# Binder design against the nitrite reductase (NADH) small subunit

The target was the small subunit of NADH-dependent nitrite reductase, possibly a single domain of it. The site combined an exposed strand edge with neighboring loops and short helices.

Target sequence: MKARTRWDVVCTVEDLVPDSGIAVWTKDGPVAVFYLPHRLPALFAVSHTDPFSGSNVLARGITGDVGGEPVVASPLYKQHFSLRSGVCLEDDGVQVRTYPVLLDGDRILLELPVSADQMDTQAA

Starting binder, a 94-residue minibinder: MRYVEEIKMDPPLLEYLKRSLDEIDEIDEELIDRIADDLEEIAEEEVSNYERRDEIRAMAKAIRENRDDKDQVRWMLEVMLRNREYWKVIYPDQ

Predicted structure:
Amino acid sequence: MKARTRWDVVCTVEDLVPDSGIAVWTKDGPVAVFYLPHRLPALFAVSHTDPFSGSNVLARGITGDVGGEPVVASPLYKQHFSLRSGVCLEDDGVQVRTYPVLLDGDRILLELPVSADQMDTQAA
Amino acid sequence: MRYVEEIKMDPPLLEYLKRSLDEIDEIDEELIDRIADDLEEIAEEEVSNYERRDEIRAMAKAIRENRDDKDQVRWMLEVMLRNREYWKVIYPDQ
Repeated sequence: MKARTRWDVVCTVEDLVPDSGIAVWTKDGPVAVFYLPHRLPALFAVSHTDPFSGSNVLARGITGDVGGEPVVASPLYKQHFSLRSGVCLEDDGVQVRTYPVLLDGDRILLELPVSADQMDTQAA
Repeated sequence: MRYVEEIKMDPPLLEYLKRSLDEIDEIDEELIDRIADDLEEIAEEEVSNYERRDEIRAMAKAIRENRDDKDQVRWMLEVMLRNREYWKVIYPDQ
């Protein structure tokens, strides 16, 4: 059976930090949500886990733009990850997980995997 | 219930980081080790949330592991100083 997803409300627009990330501890683990108010789309979500160190720090990274691509630089080792694809710009064999994110009213939603138990409640 | 945790850096540590960056051209490995020790102490003594403690510990560990790489340590200190006001962790309702 293929994994299914659902949209979960994880925070509000008031929780966002402009040009920066916040850490959100979801059912799928920690997710870094970035708010880049001068972009369209303005919201990006990637795993909070730095794949080089295994440490949950990416929301603390420095956001930027490389050739038009929105990126975050790890606070530990300065590697840059695309906020669209999750691919490390310095080593394209390394990737962080990305999550679809949207704004609905003042609510921020992430598309997160569901467990088998959640699938039963959702399938109704 | 929804829970929001914000990390407030101890003012003496914050002033210490500012001073350290002003003087970093003459990098001092003892200073860098003390900053890492102070961060670990803050994590143990001032922060009740385990995940926030883990984030601070990860940064302290990375600083210690890279004390011989001046540019890398400067990067980590600058990022830590910039993060003092937006170190925010959300635990969604559910």

The binder's second strand paired with target A23 and W25, while its third and fourth helices lay against target R60, I62 and the loop around L76. All structures and changes in binding described here were predicted, not measured. Each trial made replacements in the template, the best design up to that point. Residues belong to the binder unless marked as the target's.

## 1. E65D + Y86N + I90V + Q94N

Under E65D + Y86N + I90V + Q94N, predicted affinity rose. In helix 3, E65 had only grazed target Y77, whereas the shorter D65 packed against it and formed a hydrogen bond, perhaps because its carboxylate was better placed. V90 gave up contact with target D15 but kept the strand pairing and the packing on target C11 and V24. N86 still met target V17, and terminal N94 remained peripheral. No single replacement could be credited, and all four entered the template.

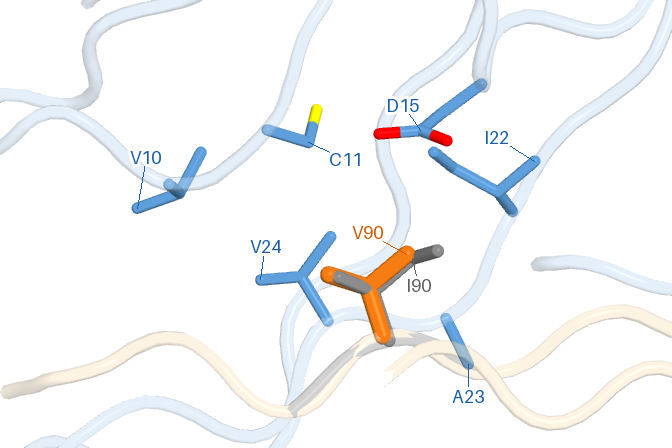
I90V beside target C11, D15 and V24, with the old side chain gray, the new one orange and target residues blue. Here and below, any dashes link polar atoms that lie close in one sampled model; the text follows the consensus of the predictions, so the two can differ.

## 2. A62Y + R82I + K88R

A62Y + R82I + K88R appeared to make the binder far less potent than the template in predicted binding. In helix 4, I82 lost arginine's hydrogen bond to target S20 and most of its contact with target I62. Y62 still met target L76 and Y77, but A58, M59 and M76 all lost target L76, suggesting that the ring crowded the helices away. R88, in the second strand, kept lysine's contacts and added target V17, so its contacts showed no obvious defect.

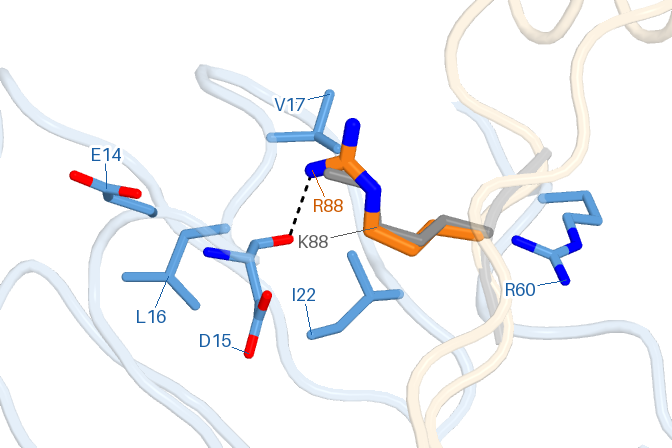
K88R with target D15, V17, I22 and R60.

## 3. E51W + D65Y + N66A

E51W + D65Y + N66A, all in helix 3, was worth a look because it impaired predicted binding. W51 lay against target W25, as the glutamate had, and A66 removed only glancing contacts. The clearest loss was at Y65, which hardly reached target Y77 and no longer hydrogen-bonded to it. A short polar side chain seemed to suit that spot better than a ring.

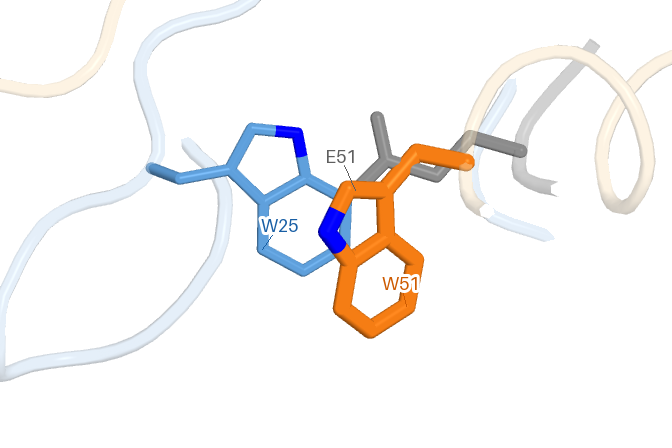
E51W next to target W25.

## 4. E51Y + K88P + Y91R

The predicted consequence of E51Y + K88P + Y91R was greatly weakened binding. Proline has no backbone NH to donate, and P88 lost both the pairing with target A23 and lysine's hydrogen bond to the backbone of target D15. Y51 stayed on target W25, but R91 largely left it, and P92 came away from target V10 and V24. The paired strand had probably loosened at both ends.

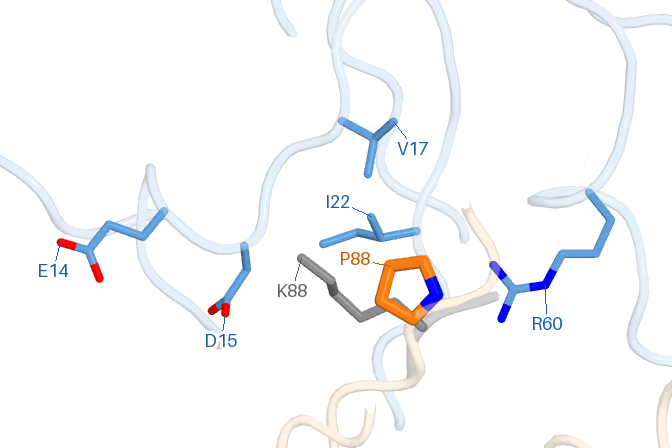
K88P among target D15, V17, I22 and R60.

## 5. N83F + K88M + V90Y

For N83F + K88M + V90Y, the prediction was strongly unfavorable. M88 and Y90 lost all their backbone hydrogen bonds to the target and merely brushed target W25. Tyrosine may have been too large for the space valine filled beside target C11 and V24, while methionine lacked lysine's hydrogen-bonding tip. In helix 4, F83 still touched target R60 but could not bond to its backbone.

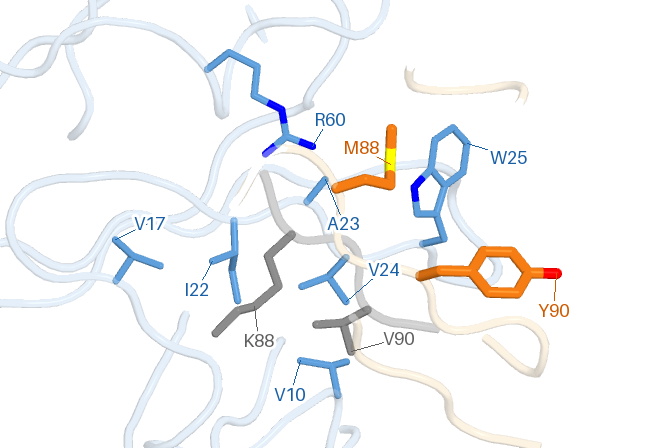
V90Y and K88M near target I22, A23, V24 and W25.

## 6. E51V + K88M + V89F

Under E51V + K88M + V89F, computed affinity fell sharply. Even with V90 retained, M88 lost the pairing with target A23, along with the hydrogen bond to target D15 and the packing on target I22. F89 moved from target W25 to target A23, and V51 scarcely reached target W25. Suspicion again fell on position 88, although the thinner cover over the target's tryptophan could have contributed.

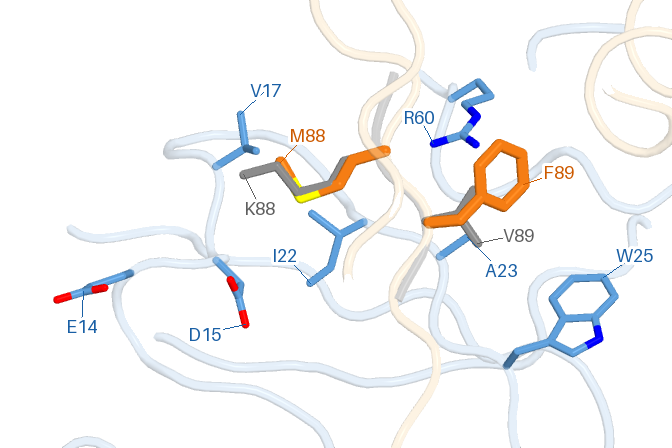
K88M and V89F with target D15, I22, A23 and W25.

## 7. M59Q + A62V + R82N

M59Q + A62V + R82N left the binder much less potent than the template, according to the model. M59 had covered target P75 and L76, but the polar Q59 kept only the leucine. V62 retained alanine's partners, and N82 lost steady contact altogether. D65 also lost its hydrogen bond to target Y77, and V79 left target I62. Added polarity and branching may have unseated the helices from this largely hydrophobic patch.

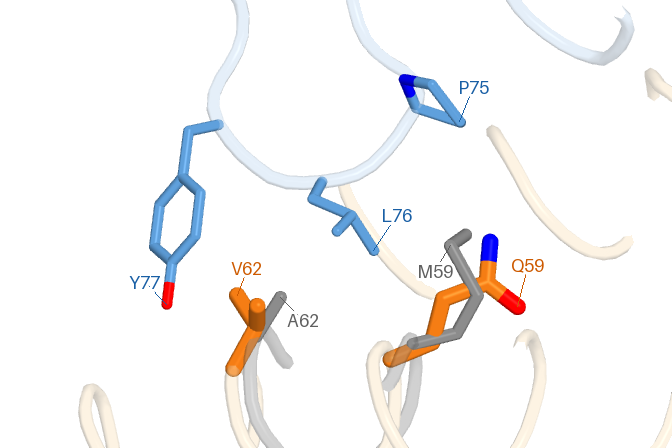
A62V and M59Q facing target P75, L76 and Y77.

## 8. E55M + M76I

E55M + M76I deserved attention because it reduced predicted binding. M55, in helix 3, kept its packing on target V57 and R60 and added target P75, but surrendered the salt bridge to target R60. I76, in helix 4, still met target L76, while A58 and M59 lost it. The extra nonpolar contact apparently did not repay the lost charge pairing and helix packing.

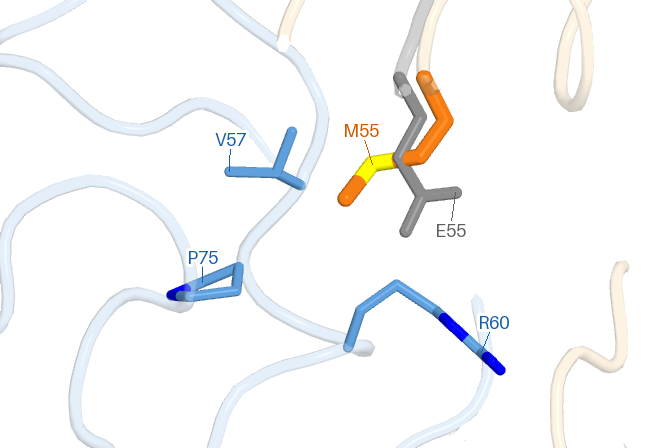
E55M beside target V57, R60 and P75.

## 9. W75F + M80R + V90I

W75F + M80R + V90I had a large predicted consequence: weaker binding. From helix 4, W75 had spanned target I62, A73, P75 and K78, and the smaller F75 reached only target I62. I90 restored the starting residue and its contact with target D15, with the strand pairing intact. Losing the broad indole ring was therefore the likeliest cause, though R80, which had no steady target contact, might have disturbed the binder's fold.

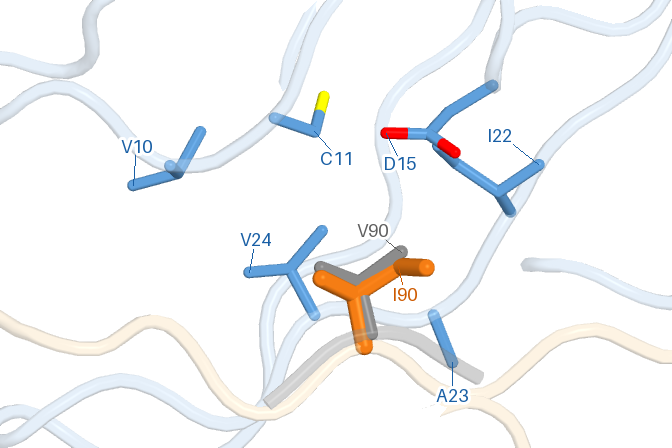
V90I with target C11, D15, A23 and V24.

## 10. R2Y + W87I

For R2Y + W87I, the prediction was favorable. In the first strand, R2 had formed a salt bridge with target D15. Y2 instead packed on target D8 and V10 and hydrogen-bonded to the aspartate, while V4 took up contact with target D15. I87 lay against target R60, as tryptophan had. Broader coverage of the target's N-terminal strand plausibly outweighed the lost salt bridge and the approach of R52 to the like-charged target R60. Both replacements joined the template.

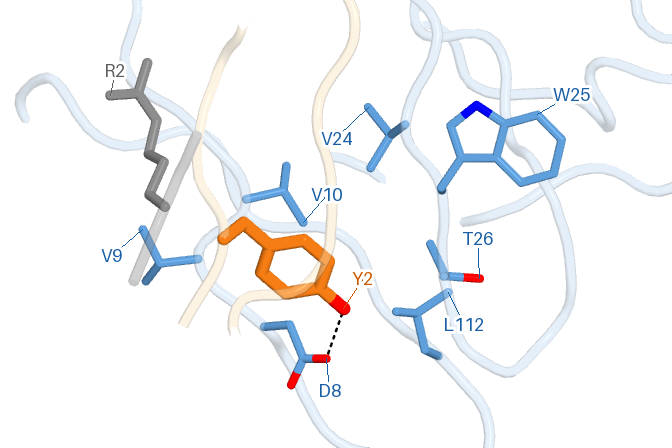
R2Y near target D8, V9 and V10.

## 11. A58F + A62Y + I87R + Y91K

Under A58F + A62Y + I87R + Y91K, predicted affinity dropped steeply. No reliable bound arrangement emerged, so the new contacts could not be read. Both helix 3 alanines had sat against target L76, where there was probably little room for two rings. The other replacements put positive charge where I87 had met target R60 and removed the aromatic partner of target W25.

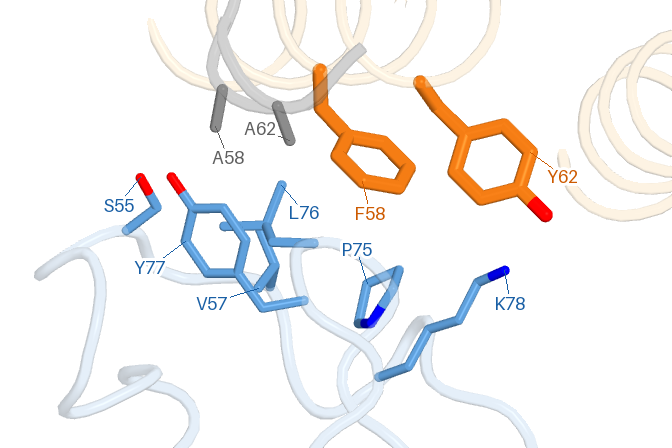
A58F and A62Y with target P75, L76 and Y77.

## 12. V4P + K61Q + K88R

V4P + K61Q + K88R was expected to render the binder far less potent than the template. P4 nearly lost valine's contact with target D15, and proline may have distorted the first strand. R88 held no steady contact, giving up target D15, I22 and A23. Position 61, in helix 3, stayed marginal to target Y77. Since arginine had kept those contacts in trial 2, their loss here could not be assigned to it alone.

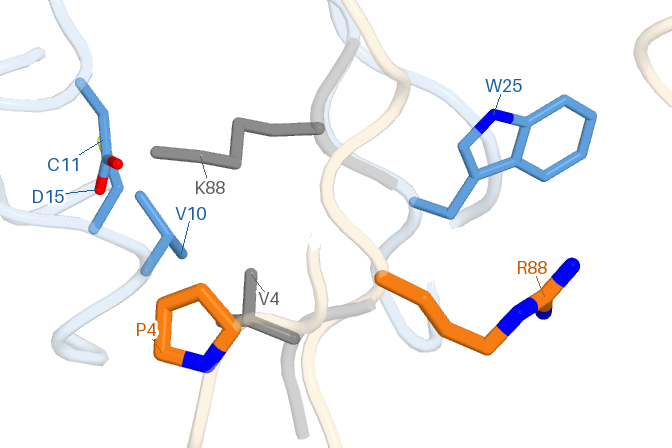
K88R and V4P near target V10, C11, D15 and W25, with the old binder laid onto the new pose.

## 13. R82P + K88V

R82P + K88V merited a look because it severely impaired modelled binding. V88 preserved the pairing with target A23 and packed on target V17 and I22, but could not hydrogen-bond to the backbone of target D15. P82 lost target I62, while nearby N83 and N86 lost target R60 and V17, respectively. Proline probably disrupted the end of helix 4.

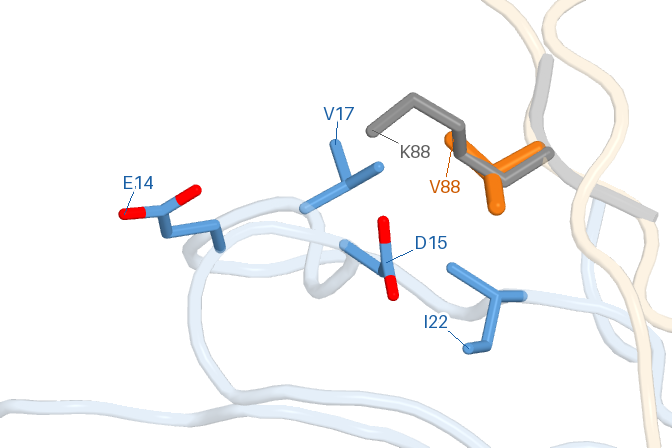
K88V with target D15, V17 and I22.

## 14. Y2W + V4A + D65Y + I87F

The computed consequence of Y2W + V4A + D65Y + I87F was weakened binding. W2 spread onto target V24 and T26 but lost the hydrogen bond to target D8. A4 and F87 kept their partners, target D15 and R60. Y65 packed on target Y77 without hydrogen-bonding to it, repeating a loss from trial 3. Larger rings apparently did not make up for the missing polar contacts.

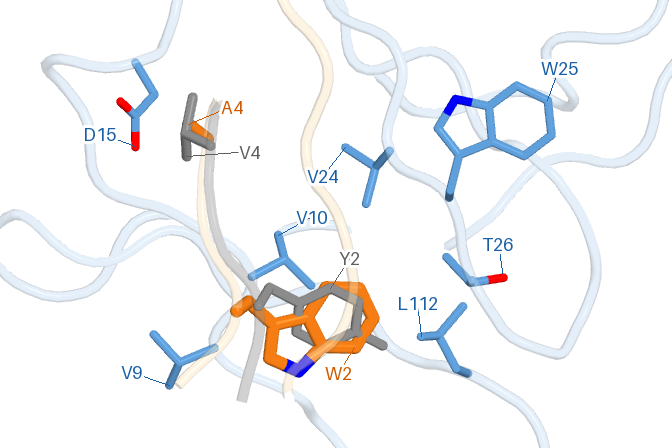
Y2W and V4A beside target V10, D15, V24 and T26.

## 15. Q72H + R82K + P92L

For Q72H + R82K + P92L, the model's verdict was favorable. Unlike proline, L92 had a backbone NH, and it extended the strand pairing at target W25 while packing on target V10 and T26. In helix 4, H72 turned glancing contacts into a hydrogen bond to the backbone of target L76 and packing on target Y77. These gains plausibly outweighed K82's weaker contact with target I62. Y2 shifted from target D8 toward target V9 and C11. All three replacements were carried forward.

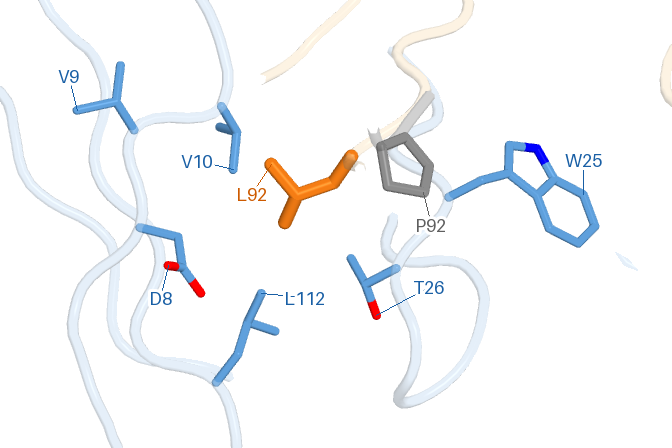
P92L with target V10, W25 and T26.

## 16. D10P + N83A + V89I

Under D10P + N83A + V89I, predicted affinity increased. Loop position 10 had no steady target contact before or after, I89 remained marginal to target A23, W25 and R60, and A83 gave up asparagine's hydrogen bond and packing at target R60. These contacts did not explain the gain. Indirect effects were possible, since K88 added a hydrogen bond to the backbone of target E14 and packing on target D15. All three replacements were kept.

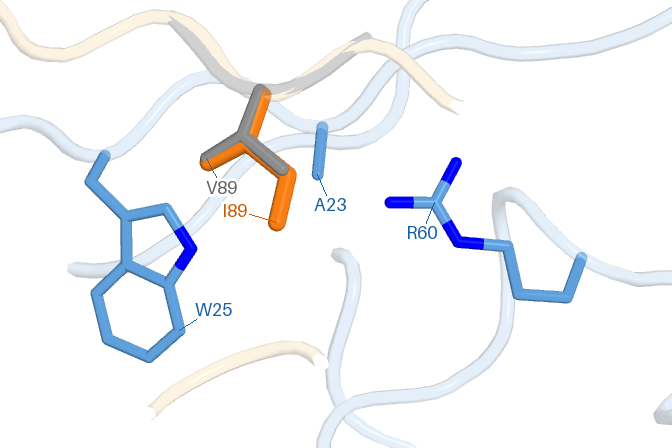
V89I near target A23, W25 and R60.

## The resulting design

The best design came from trial 16 and combined the replacements of trials 1, 10, 15 and 16. Its predicted binding was far better than the starting binder's, and its interface was modelled with confidence.

Final binder: MYYVEEIKMPPPLLEYLKRSLDEIDEIDEELIDRIADDLEEIAEEEVSNYERRDEIRAMAKAIRDNRDDKDHVRWMLEVMLKARENIKIVYLDN

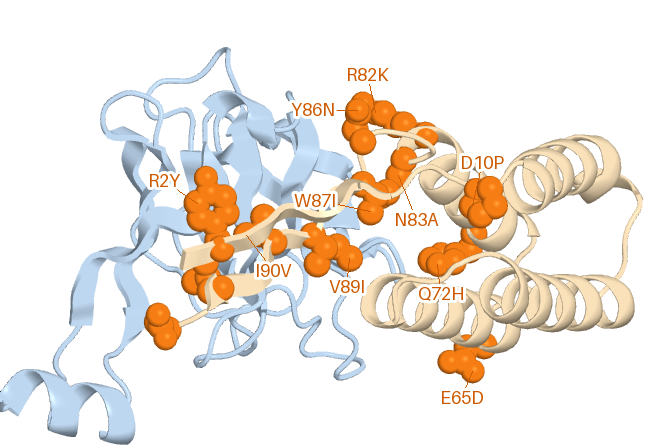
The whole final complex, with the target pale blue, the binder pale orange and side chains that differ from the start as orange spheres.

## What the target favored

Because replacements always came in groups, preferences at single positions remained inferences. The predictions favored a strand paired with target A23 and W25 through positions 88, 90 and 92. Lysine suited 88, reaching the backbone of target E14 and D15, and every trial that replaced it fared far worse, even with arginine. Compact V90 and L92 covered target V24 and V10, Y91 lay on target W25, and Y2 and V4 extended the contact to target V9–C11 and D15.

On the helices, the predictions favored alanines at 58 and 62 and hydrophobic M59 against target L76, a broad W75 over target P75 and K78, and V79 on target I62. Around that patch, acidic E55 paired with target R60, D65 hydrogen-bonded to target Y77, and H72 bonded to the backbone of target L76. The changes to avoid were bulk at 58, 62 or 90, proline at 4, 82 or 88, a smaller ring at 75, and the exchange of polar contacts at 55 or 65 for packing alone.